# Mutations in a nanobody directed at a VapC family toxin

The site on this type II toxin-antitoxin system VapC family toxin, from Haloplanus rubicundus, posed a mixed chemical problem. Nonpolar side chains lay among charged ones on helices and loops, so a binder had to cover the former without leaving the latter short of polar partners. All structures and binding outcomes were computed, not measured.

Target: MRVVDTTFLVDYLDGHDAVRDYLGAHPDVYVTPAPAFTEVLQGEVYKSDRSTVDVPGARDALEFVDVVGVDERLAVAAAEFAGEVFPPGPKMGAVDALVGALARREGATVVTNDADLTHSETQAVVAVDAYRN

Starting nanobody: EVQLVESGGGLVQPGGSLRLSCAASGSILSIFAMAWYRQAPGKGRELVAGISSRGSTKYADSVKGRFTISRDNAKNTLYLQMNSLRPEDTAVYYCAFAPGLSVRPDLYLYWGQGTLVTVSS

Predicted complex (target, then binder):
């Protein structure tokens, strides 16, 4: 199992080779917390290009990702995860904390290029793969 | 590396039938969405039919009721049964694999070399 963040999914929809190569090399169950998925779909709505906005098409393209709802247990786990990283690690946003906490709960790897999640202090508490190196 | 090899193209009369096959290397067939695209001369690639990793199917309006997509996970093979063929079906047909179905060809990870279908008297 791999947990992906907003940027991974945005990069996939943008056709970035690094994400395509990663997915081709790592067949697995891919999951993301619902707030990260909301950010991805909102990103499609807010694009300024001349393409027609196609939220249903983006959802279909992302069908390989299982979306996980946030209950109170996961919300508390996200706060605890952030508190194990900081200090001395970075302060991370709520969505990053949910990604990390979900991955730790499931014994999964976070797949991300986010600096807060790839930080050495964060990698001490959860497995992390960077897909752009 | 995943390799895709199409077969079953050829010359056929209008109203005829062909069955295209796409053989995939490895055991990844069950985790990908799979599609048939076609490209007529001077045109872009267009989605003909797709089957999701979960088995749902999608067809271009121009082929609905005439074409059937299917897969055999035991053989690592994708099929396109093409019935009631028309001259406008003349194109190079490609199989392609992606994590999810899309009408956007740029989201597909692997492509076959193509097989020519010619529908002509």
């Amino acid at each position: 199992m791999r947990v992906v963040d907003t940027t991974f999914l945005v990069d996939y929809l943008d056709g970035h080779d690094a994400v395509r190569d990663y997915l081709g090399a790592h067949p697995d169950v891919y999951v993301t917390p619902a707030p990260a998925f909301t950010e991805v779909l909102q990103g499609e709505v807010y694009k300024s290009d001349r393409s027609t906005v196609d939220v249903p098409g983006a959802r279909d393209a992302l069908e390989f990702v299982d979306v996980v709802g946030v209950d109170e247990r996961l919300a508390v786990a996200a706060a605890e995860f952030a508190g194990e990283v900081f200090p001395p690690g970075p302060k991370m946003g709520a969505v990053d904390a949910l990604v990390g906490a979900l991955a730790r709960r499931e014994g999964a790897t976070v797949v991300t290029n986010d600096a807060d999640l790839t930080h050495s202090e964060t990698q001490a508490v959860v497995a992390v793969d960077a897909y752009r190196n | 590396e995943v390799q895709l090899v199409e077969s079953g193209g050829g010359l056929v009369q209008p109203g005829g039938s062909l069955r295209l096959s796409c053989a995939a290397s490895g055991s990844i067939l069950s985790i990908f969405a799979m599609a048939w695209y076609r490209q007529a001369p001077g045109k872009g690639r267009e989605l003909v039919a797709g089957i999701s990793s979960r088995g749902s199917t999608k067809y271009a309006d121009s082929v609905k009721g005439r074409f059937t997509i299917s897969r055999d996970n035991a053989k690592n093979t994708l099929y396109l049964q093409m019935n009631s063929l028309r001259p406008e079906d003349t194109a190079v047909y490609y199989c392609a694999f992606a994590p999810g179905l899309s009408v956007r060809p740029d989201l597909y990870l692997y492509w076959g070399q193509g097989t020519l279908v010619t529908v002509s008297s």

Numbering ran sequentially along each chain, without an antibody scheme. Initially, the binder's CDR3 lay against target Tyr12, Leu13, Arg20, Leu23 and Phe64. Each design mutated the best binder so far, the incumbent, and was compared with it.

## p.Ser52His

Engineered into the starting nanobody, p.Ser52His tightened predicted binding. In CDR2, serine had only grazed target Glu63. Histidine packed against target Asp60 and Glu63 and hydrogen-bonded to Glu63, while binder Ser53 gained hydrogen bonds to the same glutamate. A longer hydrogen-bond donor apparently suited this acidic patch. The design became the incumbent.

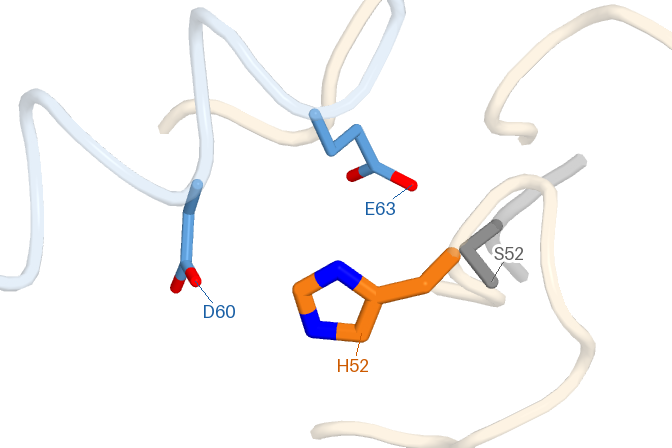
The p.Ser52His site, with the old side chain in gray, the new one in orange, and target Asp60 and Glu63 in blue. Each close-up shows one of several predicted models, with close polar atoms joined by dashes; the description keeps to bonds found in a majority of the models.

## p.Pro99Val + p.Leu107Ile

For this binder, p.Pro99Val + p.Leu107Ile greatly hindered predicted binding. In CDR3, Pro99 had rested on target Tyr12, Leu23 and Phe64, and Leu107 had lightly touched the surface around target Leu13. Both replacements were nonpolar, yet no reliable complex emerged to explain the loss.

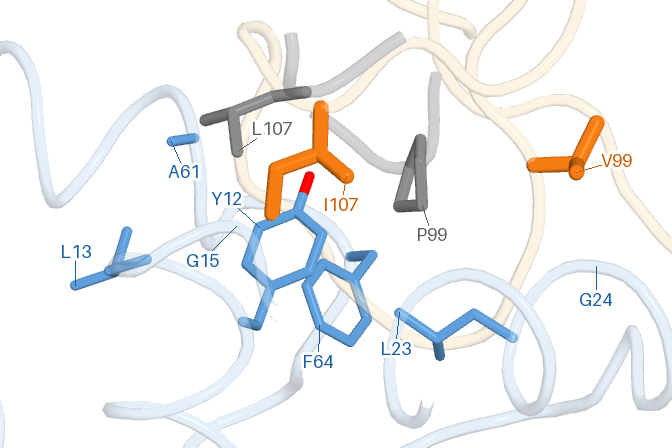
The p.Pro99Val + p.Leu107Ile variant laid onto the earlier pose, near target Tyr12, Leu13, Leu23 and Phe64.

## p.Gly100Ala + p.Leu101Ile + p.Tyr110Leu

For p.Gly100Ala + p.Leu101Ile + p.Tyr110Leu, all in CDR3, predicted binding was about steady. Ala100 kept glycine's light contacts, Ile101 lost the backbone hydrogen bonds to target Asp60, Ala61 and Glu63, and Leu110 no longer brushed target Gly24. CDR2 also lost contacts, but new packing by binder Ile31 on target Asp28, and by binder Phe32 on target Pro27 and Tyr30, may have compensated. The incumbent stayed.

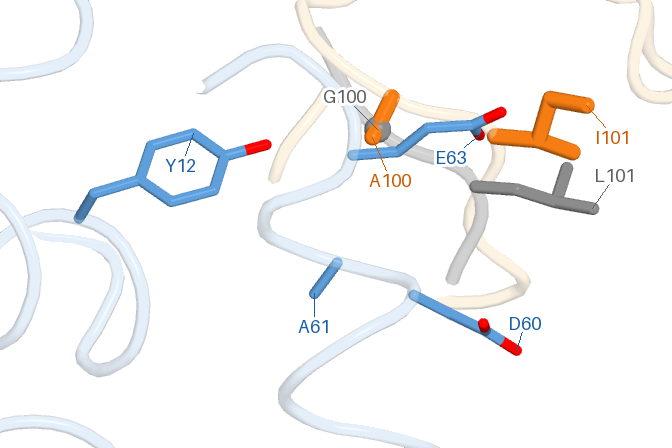
The p.Gly100Ala and p.Leu101Ile sites with target Tyr12, Asp60, Ala61 and Glu63.

## p.Gly100Thr + p.Tyr110His

Given p.Gly100Thr + p.Tyr110His, the binder was expected to bind far worse, and its position became uncertain. Gly100 had lain close to target Tyr12, Asp60, Ala61 and Glu63, where branched threonine might crowd a space that had accepted alanine. The mutation at 110, beside target Gly24, could equally have contributed.

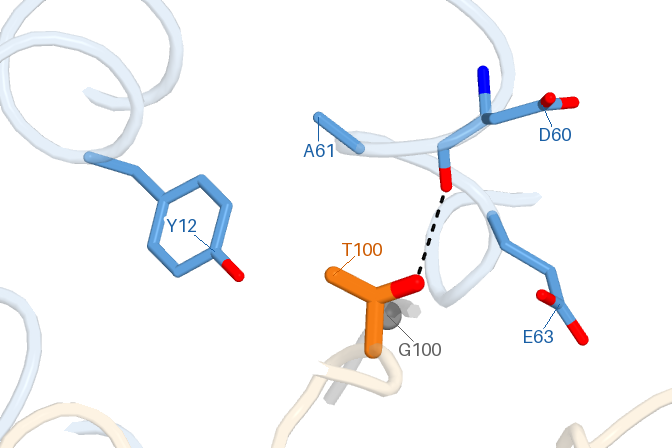
The p.Gly100Thr site with target Tyr12, Asp60, Ala61 and Glu63.

## p.Leu107Ile

Introduced alone, p.Leu107Ile sharply loosened predicted binding, with no dependable pose. Leucine's faint contacts with target Tyr12, Leu13, Gly15, Arg20 and Ala61 did not explain so large an effect. In this background, the mutation was enough to account for the earlier loss alongside p.Pro99Val.

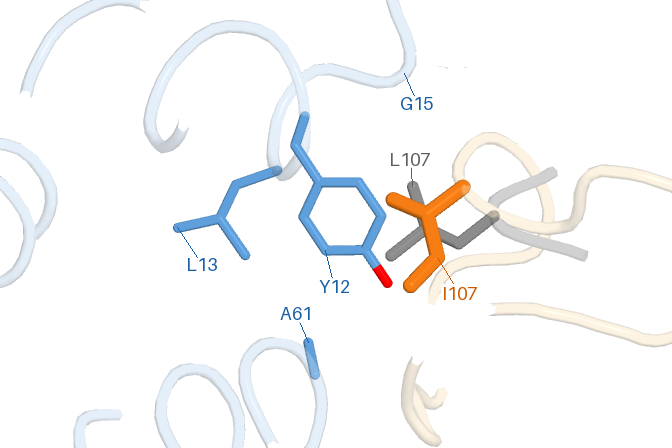
The p.Leu107Ile site with target Tyr12, Leu13, Gly15 and Ala61.

## p.Ser53Lys + p.Asp106His

The pair p.Ser53Lys + p.Asp106His helped predicted binding. In CDR2, Lys53 kept the backbone hydrogen bond to target Glu63 and traded serine's other hydrogen bond for packing. In CDR3, His106 lost aspartate's backbone bond to target Arg20 and only skimmed Gly15 and Arg20. Binder Arg104 gained a salt bridge to target Glu44, and binder Leu107 settled onto target Tyr12. A more positive binder plausibly suited the acidic surface, although neither mutation was isolated. Both were carried forward.

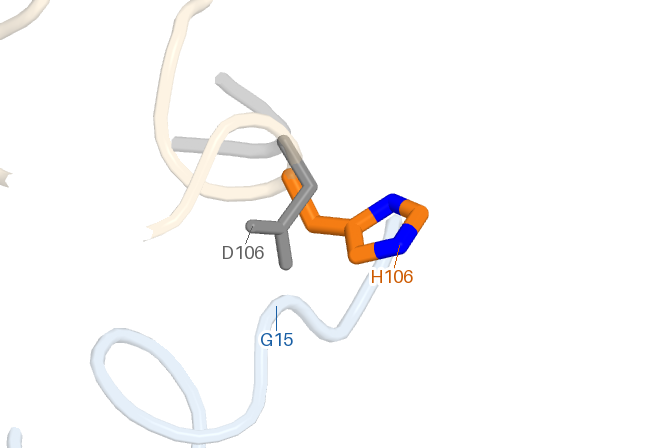
The p.Asp106His site with target Gly15.

## p.Ala98Gly + p.Pro99Val + p.Leu107Ile

With p.Ala98Gly + p.Pro99Val + p.Leu107Ile, predicted binding was higher. Position 98 made no stable contact before or after, Val99 retained packing on target Tyr12 and Phe64, and Ile107 added target Ala61 to its Tyr12 and Leu13 contacts. Binder Leu101 gained a backbone bond to target Asp60, while binder Lys53 lost its packing and Tyr108 its backbone bond to target Arg20.

Two previously unfavorable mutations, when paired, were thus now accommodated, perhaps because Gly98 or the changes at 53 and 106 let CDR3 settle differently. This design became the incumbent.

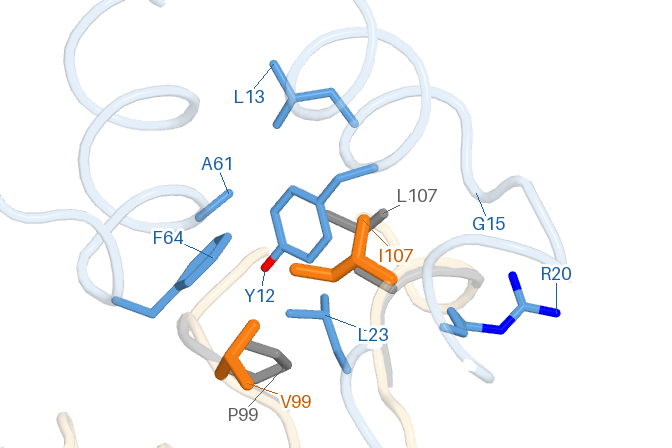
The p.Pro99Val and p.Leu107Ile sites with target residues including Tyr12, Leu13, Ala61 and Phe64.

## p.Ile31Val + p.Arg54Gln

With p.Ile31Val + p.Arg54Gln, the binder was expected to bind much as before. Ile31 in CDR1 and Arg54 in CDR2 lost marginal contacts with target Pro27 and Glu63, respectively, suggesting that both were peripheral. Neither mutation was kept.

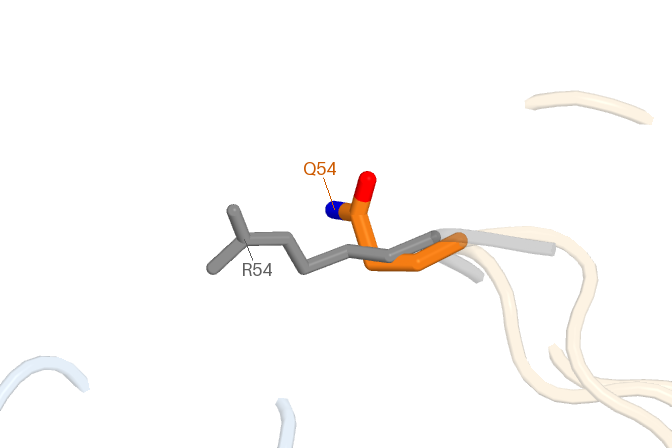
The p.Arg54Gln site, with no target residue close enough to draw.

## p.Tyr108Leu

Engineered into the incumbent, p.Tyr108Leu greatly weakened predicted binding and left the complex poorly defined. This CDR3 tyrosine had scarcely touched target Arg20, so direct contacts offered little explanation. Its ring may have supported the loop's shape.

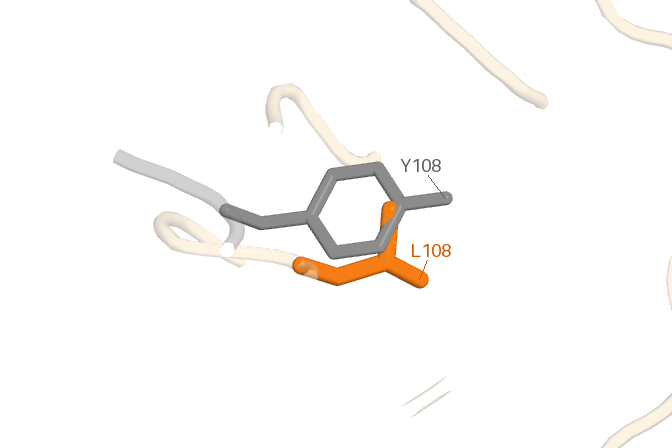
The p.Tyr108Leu site, with no target residue near enough to show.

## p.Ile107Leu

For this binder, p.Ile107Leu was roughly neutral in predicted binding. Leucine still packed on target Tyr12 and Leu13 but lost Ala61. Either isomer therefore served here, implying that the preceding gain owed more to positions 98 and 99. The incumbent kept isoleucine.

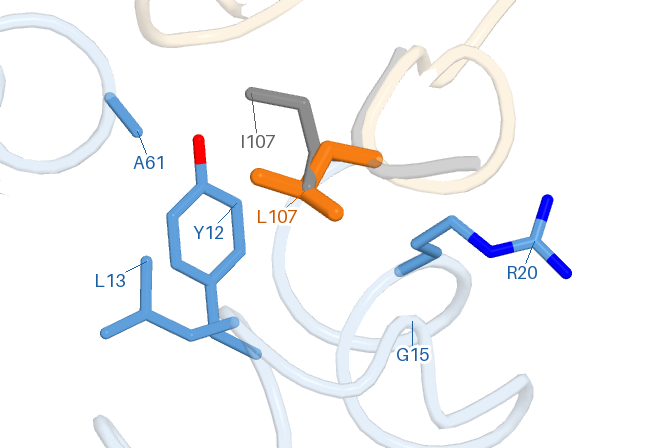
The p.Ile107Leu site with target Tyr12, Leu13, Gly15, Arg20 and Ala61.

## p.Leu101Arg + p.Ile107Ser + p.Leu109Thr

For p.Leu101Arg + p.Ile107Ser + p.Leu109Thr, predicted binding was far lower, and no credible pose was found. Leu101 had supplied backbone bonds to target Asp60, Ala61 and Glu63. Ile107 had covered target Tyr12, Leu13 and Ala61, and Leu109 had packed on target Arg20 and Leu23. Making all three CDR3 side chains polar probably sacrificed nonpolar burial.

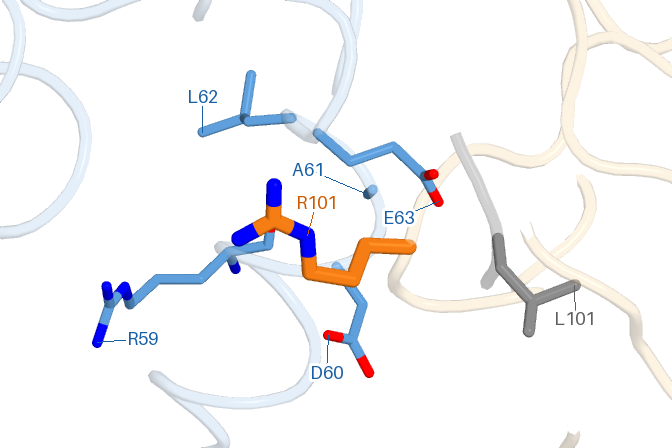
The p.Leu101Arg site, laid onto the earlier pose, with target Arg59 through Glu63.

## p.Ser102Asp + p.Ile107Val + p.Leu109Ile

Given p.Ser102Asp + p.Ile107Val + p.Leu109Ile, the binder was expected to bind much worse. Asp102 in CDR3 still packed on target Ala61, but Val107 lost that residue, and Ile109 kept target Leu23 while losing Arg20. Thinner packing, an added negative charge near target Asp60 and Glu63, or both could have been responsible.

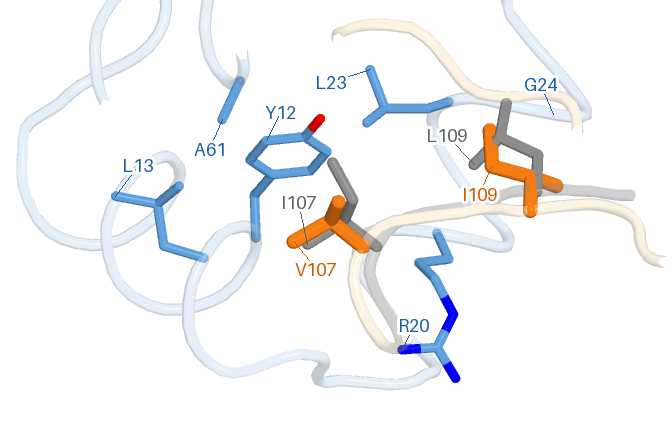
The p.Ile107Val and p.Leu109Ile sites with target residues including Tyr12, Arg20, Leu23 and Ala61.

## p.His52Ser + p.His106Gly + p.Ile107Leu

Built into the incumbent, p.His52Ser + p.His106Gly + p.Ile107Leu markedly loosened predicted binding. Ser52 lost histidine's packing and its hydrogen bond to target Glu63. His106 had by then come to pack on target Asp14 and Gly15 and to bond with the Leu13 backbone, but glycine kept only a backbone bond to Arg20. Leu107 packed on target Tyr12 alone. Because that reversion had been neutral by itself, removing the histidines was the likelier cause.

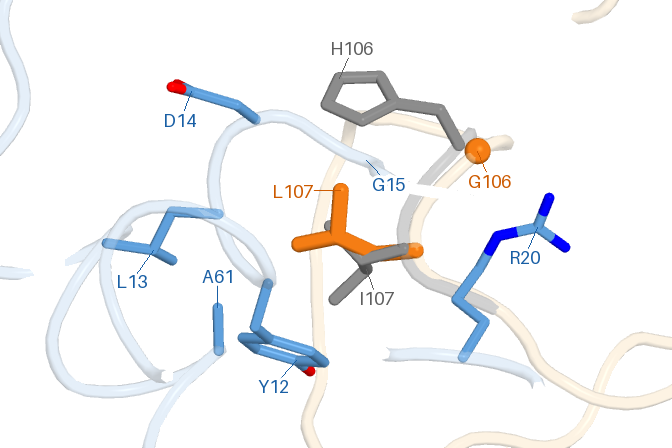
The p.His106Gly and p.Ile107Leu sites with target Tyr12 through Gly15, Arg20 and Ala61.

## p.Arg54Ser + p.Ile107Thr + p.Leu109Ala

The combination p.Arg54Ser + p.Ile107Thr + p.Leu109Ala severely hindered predicted binding, and the binder could not be reliably placed. Arg54 had seemed dispensable, so the loss more likely arose from polar threonine facing target Tyr12 and Leu13, or from alanine falling short of target Arg20 and Leu23.

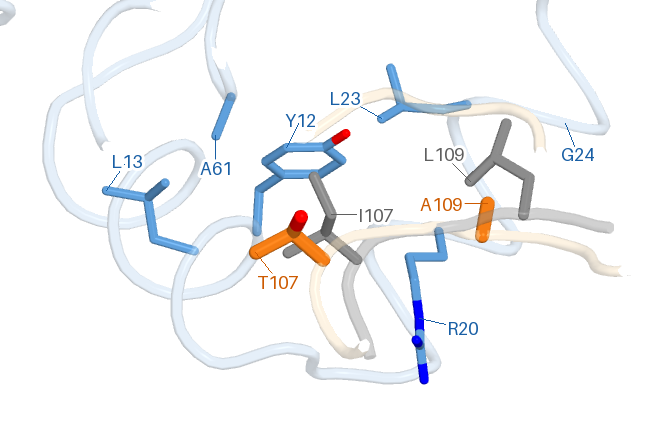
The p.Ile107Thr and p.Leu109Ala sites with target residues including Tyr12, Leu13, Arg20 and Leu23.

## p.Leu101Ile + p.Ser102Gly + p.Ile107Leu

For p.Leu101Ile + p.Ser102Gly + p.Ile107Leu, predicted binding was much lower. Ile101 kept its backbone bonds to target Asp60 and Ala61 but lost the one to Glu63, and Gly102 and Leu107 both gave up packing on Ala61. The mutations at 101 and 107 had each appeared in neutral designs, which pointed tentatively to Gly102 or to the accumulated losses.

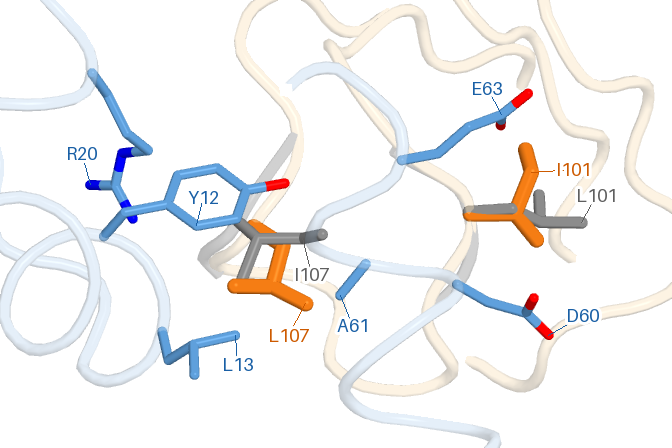
The p.Leu101Ile and p.Ile107Leu sites with target residues including Tyr12, Leu13, Ala61 and Glu63.

## p.Leu109His

With p.Leu109His, the binder was expected to bind far worse, and no trustworthy complex formed in the model. Leucine had packed on target Arg20 and Leu23, and a flat, polar ring presumably fitted that surface poorly. Every design that replaced Leu109 fell steeply, although only this one isolated the position.

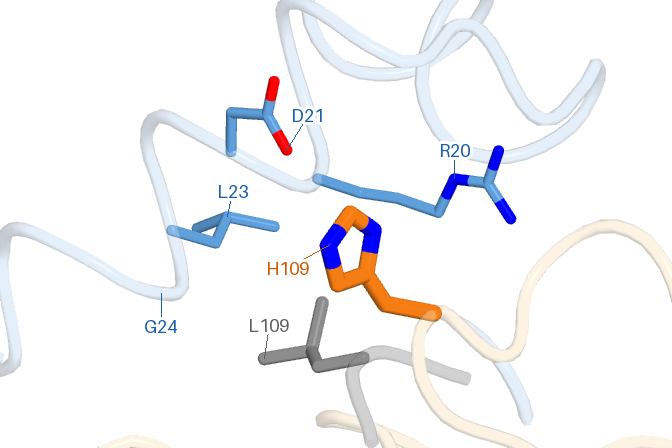
The p.Leu109His site with target Arg20, Asp21, Leu23 and Gly24.

## The resulting binder and the target's preferences

The best design carried p.Ser52His + p.Ser53Lys + p.Ala98Gly + p.Pro99Val + p.Asp106His + p.Leu107Ile. It was predicted to bind far better than the starting nanobody, with a confidently modelled interface.

Final sequence: EVQLVESGGGLVQPGGSLRLSCAASGSILSIFAMAWYRQAPGKGRELVAGIHKRGSTKYADSVKGRFTISRDNAKNTLYLQMNSLRPEDTAVYYCAFGVGLSVRPHIYLYWGQGTLVTVSS

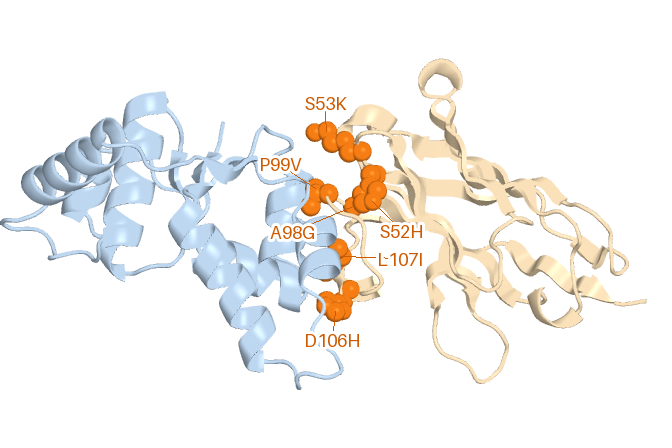
The whole final complex, with the target in pale blue, the binder in pale orange and the mutated side chains as orange spheres.

The predictions favored a nonpolar CDR3 core: valine at 99 against target Tyr12 and Phe64, isoleucine or leucine at 107 against Tyr12 and Leu13, and leucine at 109 against Arg20 and Leu23. Around it, they favored donors and positive charge, with binder His52 and Lys53 at target Glu63, binder Lys58 and Arg104 salt-bridged to target Asp60 and Glu44, and binder His106 at the target's Leu13 backbone. Binder Leu101 and Ser102 held the target's Asp60–Glu63 stretch through backbone bonds and packing.

The predictions argued against replacing binder Leu109 or Tyr108 and, from combined mutations only, against small or polar residues at 107, threonine at 100, aspartate or glycine at 102, and removal of both histidines. Positions 31 and 54 appeared tolerant, whereas the preference at 107 depended on the rest of the binder.